Student: What is the target, and where does the binder sit on it?

Tutor: It is uL18, a protein of the large ribosomal subunit, from Desulforamulus reducens. The binder, an antibody Fv, is modelled against a face of beta strands and the loops around them.

Student: These are the starting sequences.

Target: MLTKPDRKAIRAKRRRRVRNKILGTAARPRLNVFRSLNNMYAQLIDDETGVTVVAASTLSPELKETFKNGGNVEAAKAVGDLVGKLALEKGIKEVVFDRAGYLYHGRVKALAEAAREAGLDF

Binder: VH: EVQLLESGGGLVQPGGSLRLSCAASGFTEAYLGESWVRQAPGKGLEWVSTILENFGATYDAESVKGRFTISRDNSKNTLYLQMNSLRAEDTAVYYCAKTPPGPGFGSSYAALDPWGQGTLVTVSS VL: QSALTQPRSVSGSPGQSVTISCTGTRSLADPENFVSWYQQHPGKAPKVIIYDNSKRPSGVPDRFSGSKSGNTASLTISGLQAEDEADYYCSAREGEKILFGGGTKVTVL

Computed backbone of the complex, before any changes:
Amino acid sequence: MLTKPDRKAIRAKRRRRVRNKILGTAARPRLNVFRSLNNMYAQLIDDETGVTVVAASTLSPELKETFKNGGNVEAAKAVGDLVGKLALEKGIKEVVFDRAGYLYHGRVKALAEAAREAGLDF
Amino acid sequence: EVQLLESGGGLVQPGGSLRLSCAASGFTEAYLGESWVRQAPGKGLEWVSTILENFGATYDAESVKGRFTISRDNSKNTLYLQMNSLRAEDTAVYYCAKTPPGPGFGSSYAALDPWGQGTLVTVSS
Amino acid sequence: QSALTQPRSVSGSPGQSVTISCTGTRSLADPENFVSWYQQHPGKAPKVIIYDNSKRPSGVPDRFSGSKSGNTASLTISGLQAEDEADYYCSAREGEKILFGGGTKVTVL
């Protein structure tokens, strides 16, 4: 009981409040990235509704035949380009970048720079 | 407060089928991943299956591949596990668990919070 | 079958520290293969106490700490209290799959 976390501190809603100032909105969604051994993932999140507005990854139909192994910088560039283009198709130009727990280099950096080159402002 | 509630467990004969449900209540938000994890009586945790719905991906443990199918109904905010060709070794408490996307929590879909309370599946003659 | 190896049990007296190791294959040494730790009391669901190798969710006491070096992750409980008596599991990826360690029972003497 003494160490029982505040119920709202564990819940995703309170986690958004505790995560500091990297919060997305419909007009300026949060560009969230993560990676696995063989894949690279990006999504644009409206944190006010909990909705993913755009998602792109090395598993996307546009990319999965091109990259047999999506765990490299070139695949990350392609994911960044794709997520940026999909965002612009929905009228989204401004995002808040969230590198999560990753360092800004390698695949994460390549994704972010490709998204900027595609037209996203952040 | 978001709560996860599993249901659909019960007693079933070998070769039978069950469908487990995991209903989420409270504020709805995007989750990075949604998983089933099981625990046989007196044993440790064993990952069963994960869905990354926003990316059209599912991953299954080898022990259940081809027999279990994870899926999601977004309109009901409910995760499912269809279990077919059940075997005695599938007897376990089945938990659902989710991974919120960053920031500040979970740099991978392997970090699981919250968890449901579990539903018992018993496969016996 | 777990590829993450934990001791079956560790024990300590109140106020002491205990450390649980979690040793994996070479894939665990990848600096971006993040380790989580779960606490499970009898009859209860697991609860995350460490994520991203060393970070604590809100509400988890700071006497719980985690680290990873090479292919070994560690959970340390300092200032051991009776309520810390539970089973503890590490978790990480292998490829796209999620692995759990076999679990460690912590006993408070």

How should I read what follows?

Tutor: All structures and outcomes here are computed predictions, with no experiment behind them. Numbering runs sequentially along each chain. Binder residues are marked heavy or light, and unmarked ones are the target's. Each mutant is compared with the template, the best design up to that point.

Student: Would heavy N54→S/heavy A57→H disrupt binding?

Tutor: Yes, predicted binding weakens, so the template stays. In CDR-H2, the serine keeps the asparagine's contact with T52. The alanine only grazes L59, whereas histidine packs against Y41 and L59 and hydrogen-bonds to S57. The pose shifts, and these added contacts do not explain the decline.

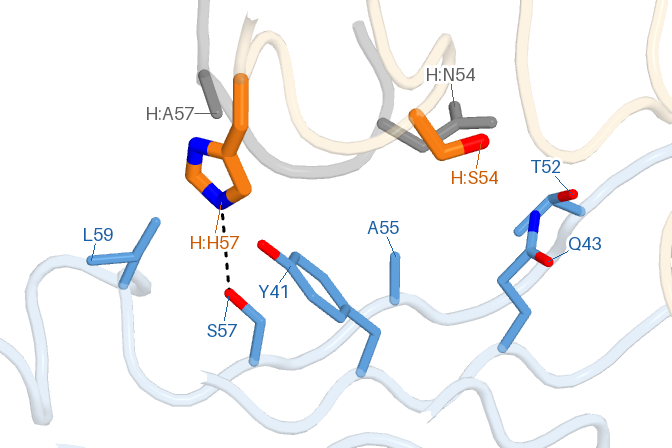
Heavy N54→S/heavy A57→H near Y41, T52, S57 and L59, with old side chains gray, new ones orange and target residues blue. These views use one predicted model apiece and draw its polar contacts as dashes; the description keeps to bonds found in a majority of the models.

Student: Consider heavy A57→Q/light E32→W/light G95→M. Does it raise, lower or preserve binding?

Tutor: It lowers predicted binding sharply, and no reliable pose emerges. In the template, light E32 of CDR-L1 lies against Y102 and forms a salt bridge with R35, which tryptophan cannot do. That is a plausible cause, but the other substitutions also add bulk, beside L59 and L37.

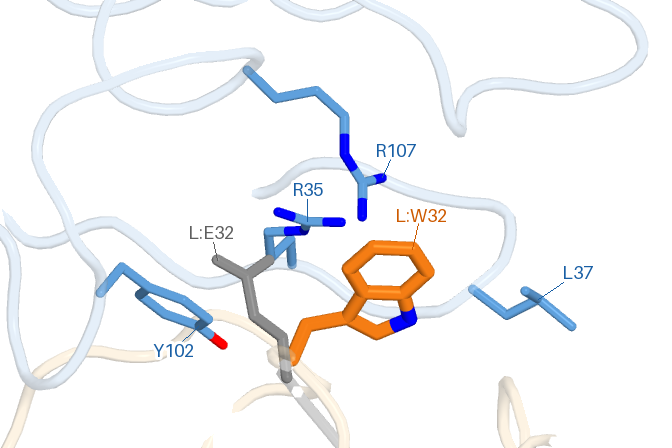
Light E32→W laid onto the template's pose, near R35, L37 and Y102.

Student: Is binding lower or higher after heavy L52→F/heavy Y109→W?

Tutor: Higher, by prediction, and this becomes the template. Heavy L52 touches Y41, while phenylalanine reaches both Y41 and F34. In CDR-H3, tryptophan takes over the tyrosine's packing on F34. The pose shifts, and light E96 gains a hydrogen bond to Y41. Larger rings may cover this aromatic patch better, though neither substitution can be credited alone.

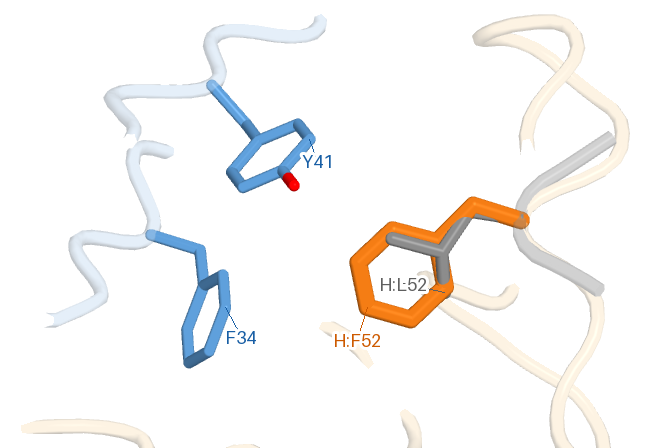
Heavy L52→F beside F34 and Y41.

Student: Would heavy F55→L/heavy G104→R/heavy S107→I disrupt binding?

Tutor: Yes, severely in the prediction, which finds no dependable pose. Heavy F55 of CDR-H2 spreads across Y41, A42, Q43, A55, A56 and S57, a surface leucine probably cannot cover as well. The CDR-H3 substitutions enlarge residues that make little or no contact in this template, and may also hurt.

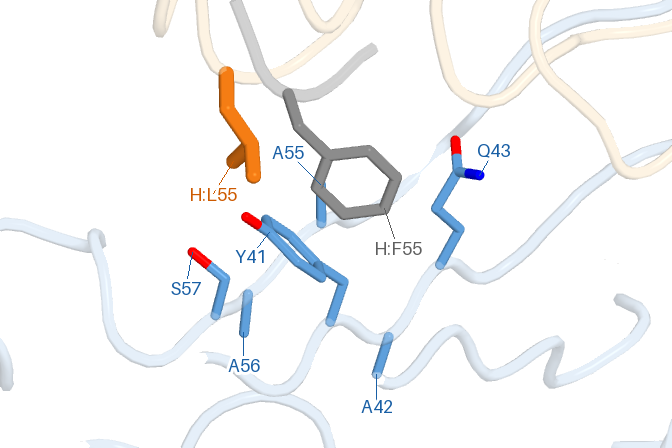
Heavy F55→L amid Y41, A42, Q43, A55, A56 and S57.

Student: Take heavy G104→Y/light R93→K. Does it raise, lower or preserve binding?

Tutor: It lowers modelled binding greatly. The glycine just brushes D98, while tyrosine rests on R17. In CDR-L3, the arginine packs against F34, but lysine holds no lasting contact. The pose moves and heavy F52 loses Y41. Both mutants that replace heavy G104 fare badly, so the loop may need glycine's flexibility, but neither isolates it.

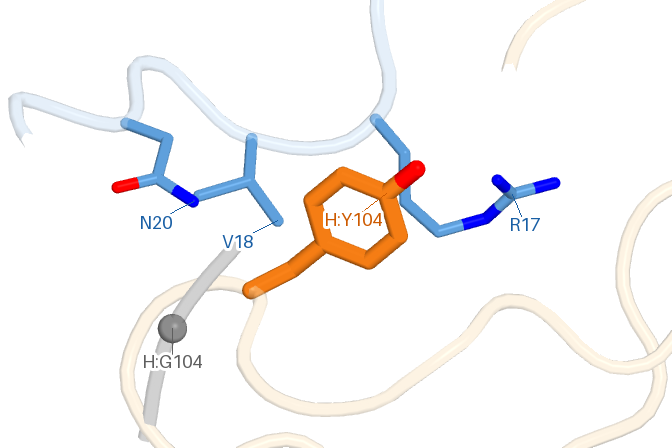
Heavy G104→Y near R17, V18 and N20, with the old binder laid onto the new pose.

Student: Is binding lower or higher with heavy F52→Y/heavy F55→P?

Tutor: Far lower, as predicted, with no trustworthy pose. Proline removes the broad ring of heavy F55 and constrains the CDR-H2 backbone. Tyrosine adds a hydroxyl where heavy F52 meets F34 and Y41. Either could be responsible.

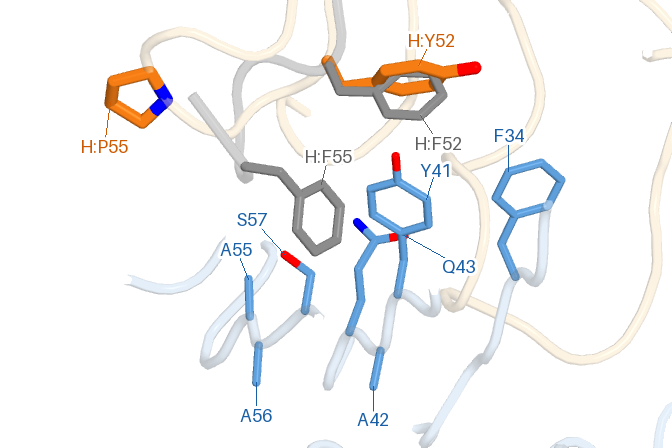
Heavy F52→Y/heavy F55→P laid onto the template's pose, near F34, Y41, Q43 and S57.

Student: Would heavy L32→F/light R93→Q disrupt binding?

Tutor: No, it is predicted to enhance binding, and both are carried forward. In CDR-H1, leucine touches only F34, whereas phenylalanine spans F34 and Y41. Glutamine trades the arginine's packing on F34 for a hydrogen bond to the backbone of R35, and shedding positive charge near R35 may help too. As the pose shifts, heavy F52 loses F34 and Y41, and heavy Y59 loses its hydrogen bond to Y41.

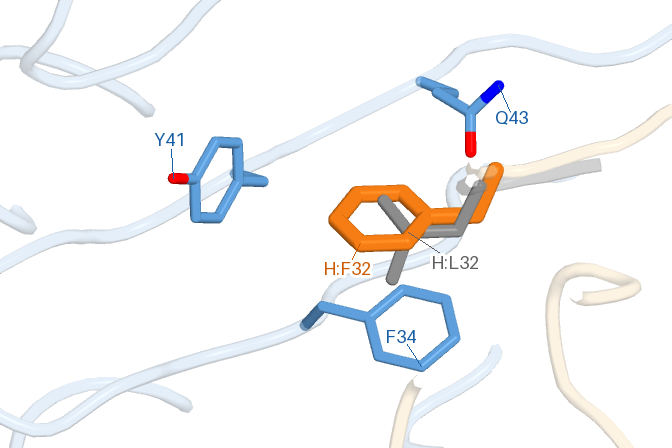
Heavy L32→F beside F34, Y41 and Q43.

Student: Consider heavy F52→L/heavy T99→I/heavy P101→T. Does it raise, lower or preserve binding?

Tutor: It raises predicted binding, giving a new template. The restored leucine packs on Y41, which the phenylalanine had left, and heavy Y59 regains its bond there. In CDR-H3, isoleucine packs against F34, which threonine scarcely reaches. Heavy T101 gives up proline's contact with N32, but keeps I45 and the backbone hydrogen bond to R30, and adds a side-chain bond to R30. Some contacts elsewhere go, and the gain belongs to the set.

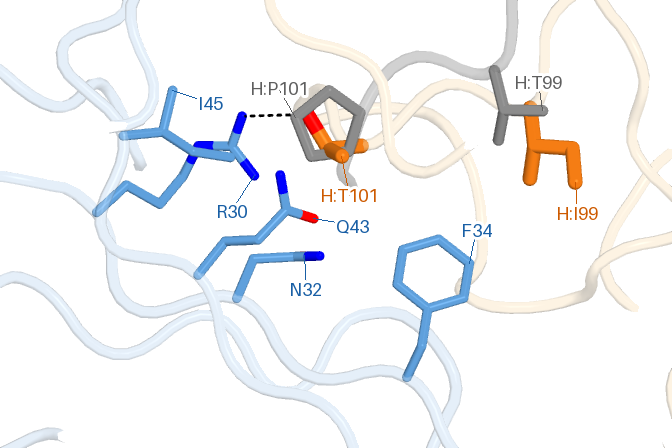
Heavy T99→I/heavy P101→T near R30, N32, F34 and I45.

Student: Is binding lower or higher after heavy Y31→M/heavy F55→M?

Tutor: Much lower, in the prediction. Heavy Y31 only skims R17 and Q43, and its replacement gains a backbone hydrogen bond to Q43. Heavy M55 keeps Y41, Q43 and A55 but loses A42, A56 and S57. A flexible chain seems a poor substitute for the flat ring.

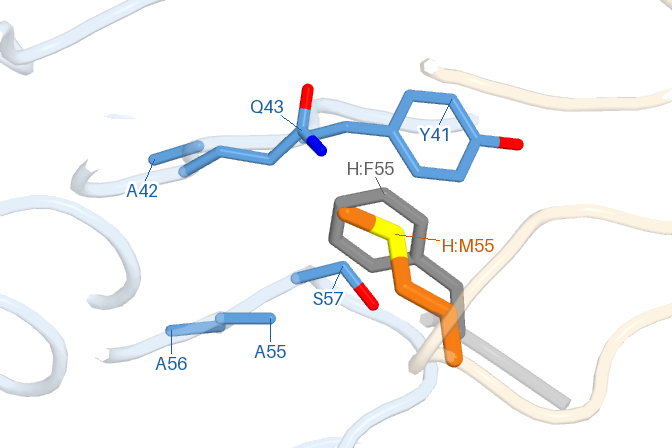
Heavy F55→M amid Y41, A42, Q43, A55, A56 and S57.

Student: Would heavy E29→Q/heavy L52→Y/heavy G102→A disrupt binding?

Tutor: Yes, modelled binding falls. Heavy E29 of CDR-H1 forms a salt bridge with R17, while neutral glutamine merely grazes G50. Tyrosine loses the leucine's hold on Y41, and alanine, like glycine, hardly meets R30. Heavy Y59 and heavy T101 lose side-chain hydrogen bonds, and heavy I99 leaves F34, so the cost is probably shared.

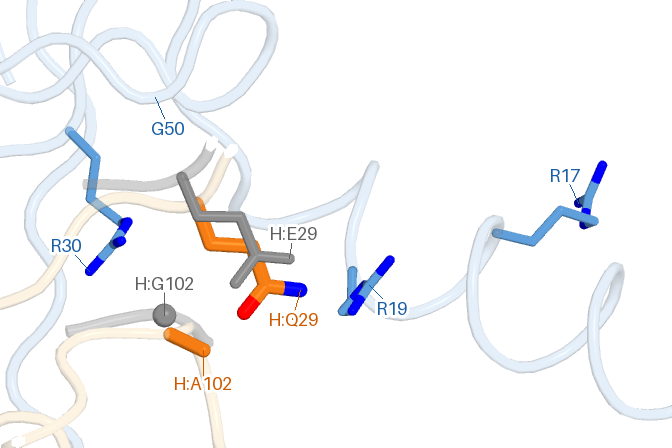
Heavy E29→Q/heavy G102→A near R17, R19, R30 and G50.

Student: Take heavy Y31→V/heavy E34→D. Does it raise, lower or preserve binding?

Tutor: It preserves predicted binding, and the template stays. Valine gains the same backbone bond to Q43 as methionine, and neither acid at heavy 34 engages the target. Since heavy 31 tolerates losing its ring here, heavy F55→M looks the likelier cause of the earlier drop.

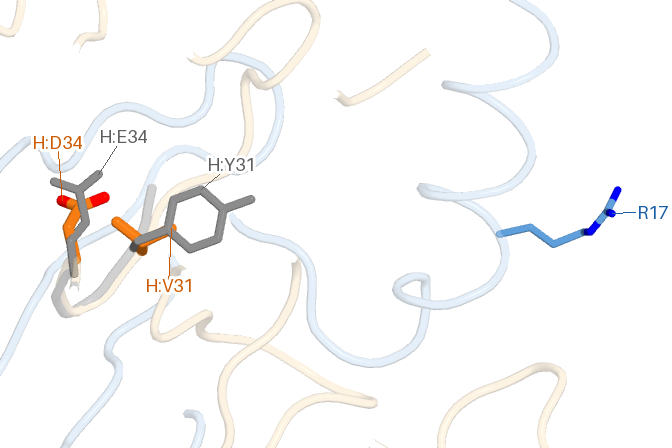
Heavy Y31→V/heavy E34→D, with R17 of the target.

Student: Is binding lower or higher with heavy T101→R/light G95→L?

Tutor: Predicted binding is lower. Arginine keeps the backbone bond to R30 and reaches N32 and F34, but forfeits threonine's side-chain bond to R30 and its packing on I45. Leucine settles against L37, which glycine only brushes. The pose shifts, with light F34 leaving G101 and light Q93 losing R35. The added bulk may displace the light chain.

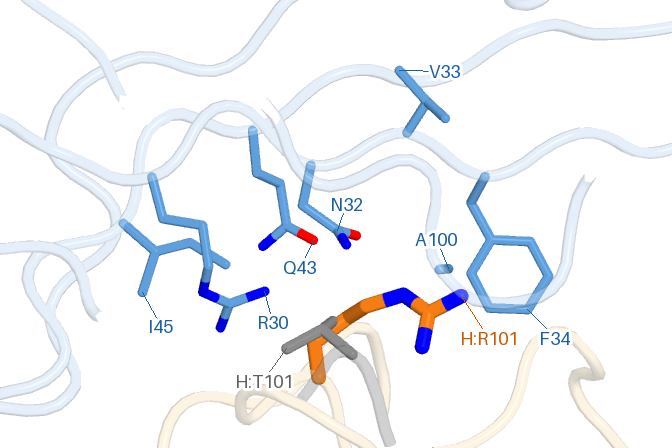
Heavy T101→R near R30, N32, F34 and I45.

Student: Would heavy F32→W/heavy L52→A/light F34→H disrupt binding?

Tutor: Yes, it is expected to weaken. Tryptophan still spans F34 and Y41, but alanine loses the leucine's contact with Y41. In CDR-L1, histidine keeps G101 and lets go of Y102. Light E32 gains a hydrogen bond to H105, while heavy T101 loses one to R30. Thinner packing on the target's tyrosines is a reasonable suspect.

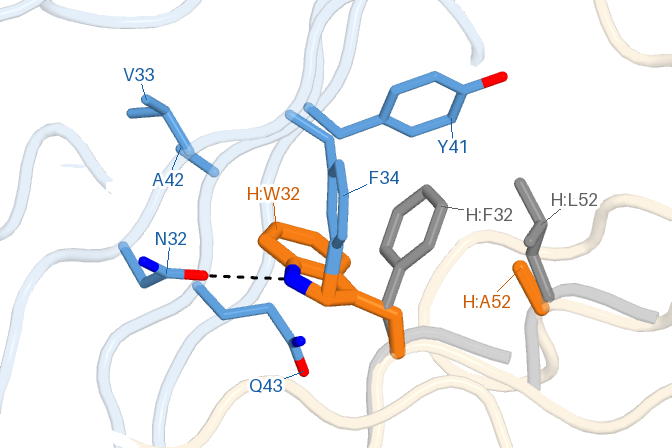
Heavy F32→W/heavy L52→A near F34, Y41 and Q43.

Student: Consider heavy F27→Q/light F34→W/light K55→N. Does it raise, lower or preserve binding?

Tutor: It leaves predicted binding about the same, so none is adopted. Heavy 27 and light 55 have no steady contact before or after. Tryptophan covers G101 and Y102 as phenylalanine does, suggesting that either large hydrophobic ring serves.

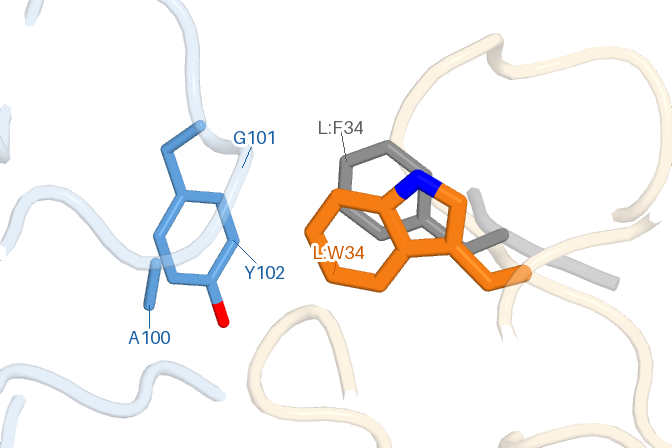
Light F34→W beside A100, G101 and Y102.

Student: Is binding lower or higher after heavy A30→Y/heavy A57→S?

Tutor: Far lower, by prediction. Heavy A30 of CDR-H1 nestles against I45 and G50, with a backbone-to-backbone hydrogen bond to G50. Tyrosine still touches G50 but loses that bond and I45, probably because it is too large. Serine grazes L59 just as alanine does, making it the less likely cause.

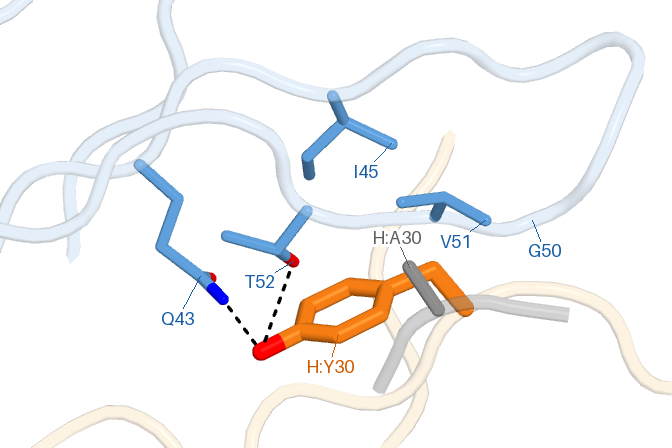
Heavy A30→Y near Q43, I45, G50 and T52.

Student: Which design comes out best overall?

Tutor: The one carrying heavy L32→F/heavy T99→I/heavy P101→T/heavy Y109→W/light R93→Q, with heavy 52 back at leucine. Its interface is confidently modelled, and its predicted binding is far better than the starting design's.

Final sequence: VH: EVQLLESGGGLVQPGGSLRLSCAASGFTEAYFGESWVRQAPGKGLEWVSTILENFGATYDAESVKGRFTISRDNSKNTLYLQMNSLRAEDTAVYYCAKIPTGPGFGSSWAALDPWGQGTLVTVSS VL: QSALTQPRSVSGSPGQSVTISCTGTRSLADPENFVSWYQQHPGKAPKVIIYDNSKRPSGVPDRFSGSKSGNTASLTISGLQAEDEADYYCSAQEGEKILFGGGTKVTVL

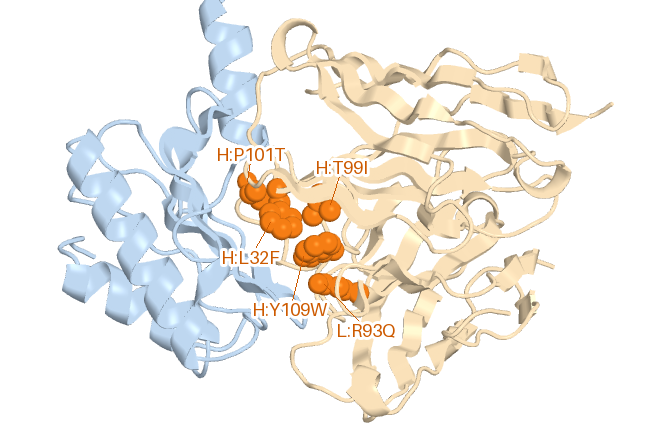
The whole final complex, with the target pale blue, the binder pale orange and side chains that differ from the start as orange spheres.

Student: So what does this target want from a binder?

Tutor: The predictions favor hydrophobic cover for F34 and Y41, from heavy F32, heavy L52, heavy I99 and heavy W109. They also favor a flat ring at heavy 55 across the neighboring strands, and phenylalanine or tryptophan at light 34 against G101 and Y102.

Around that core, they favor acids at heavy 29 and light 32, facing R17 and R35. Hydrogen bonds come from heavy T101 to R30, heavy Y59 to Y41, light Q93 to the R35 backbone, and light E96 to S36 and N39.

They disfavor replacing heavy F55, removing those acids, or adding bulk at heavy A30, heavy G104 or light G95. Every mutant combines substitutions, so each of these preferences is an inference.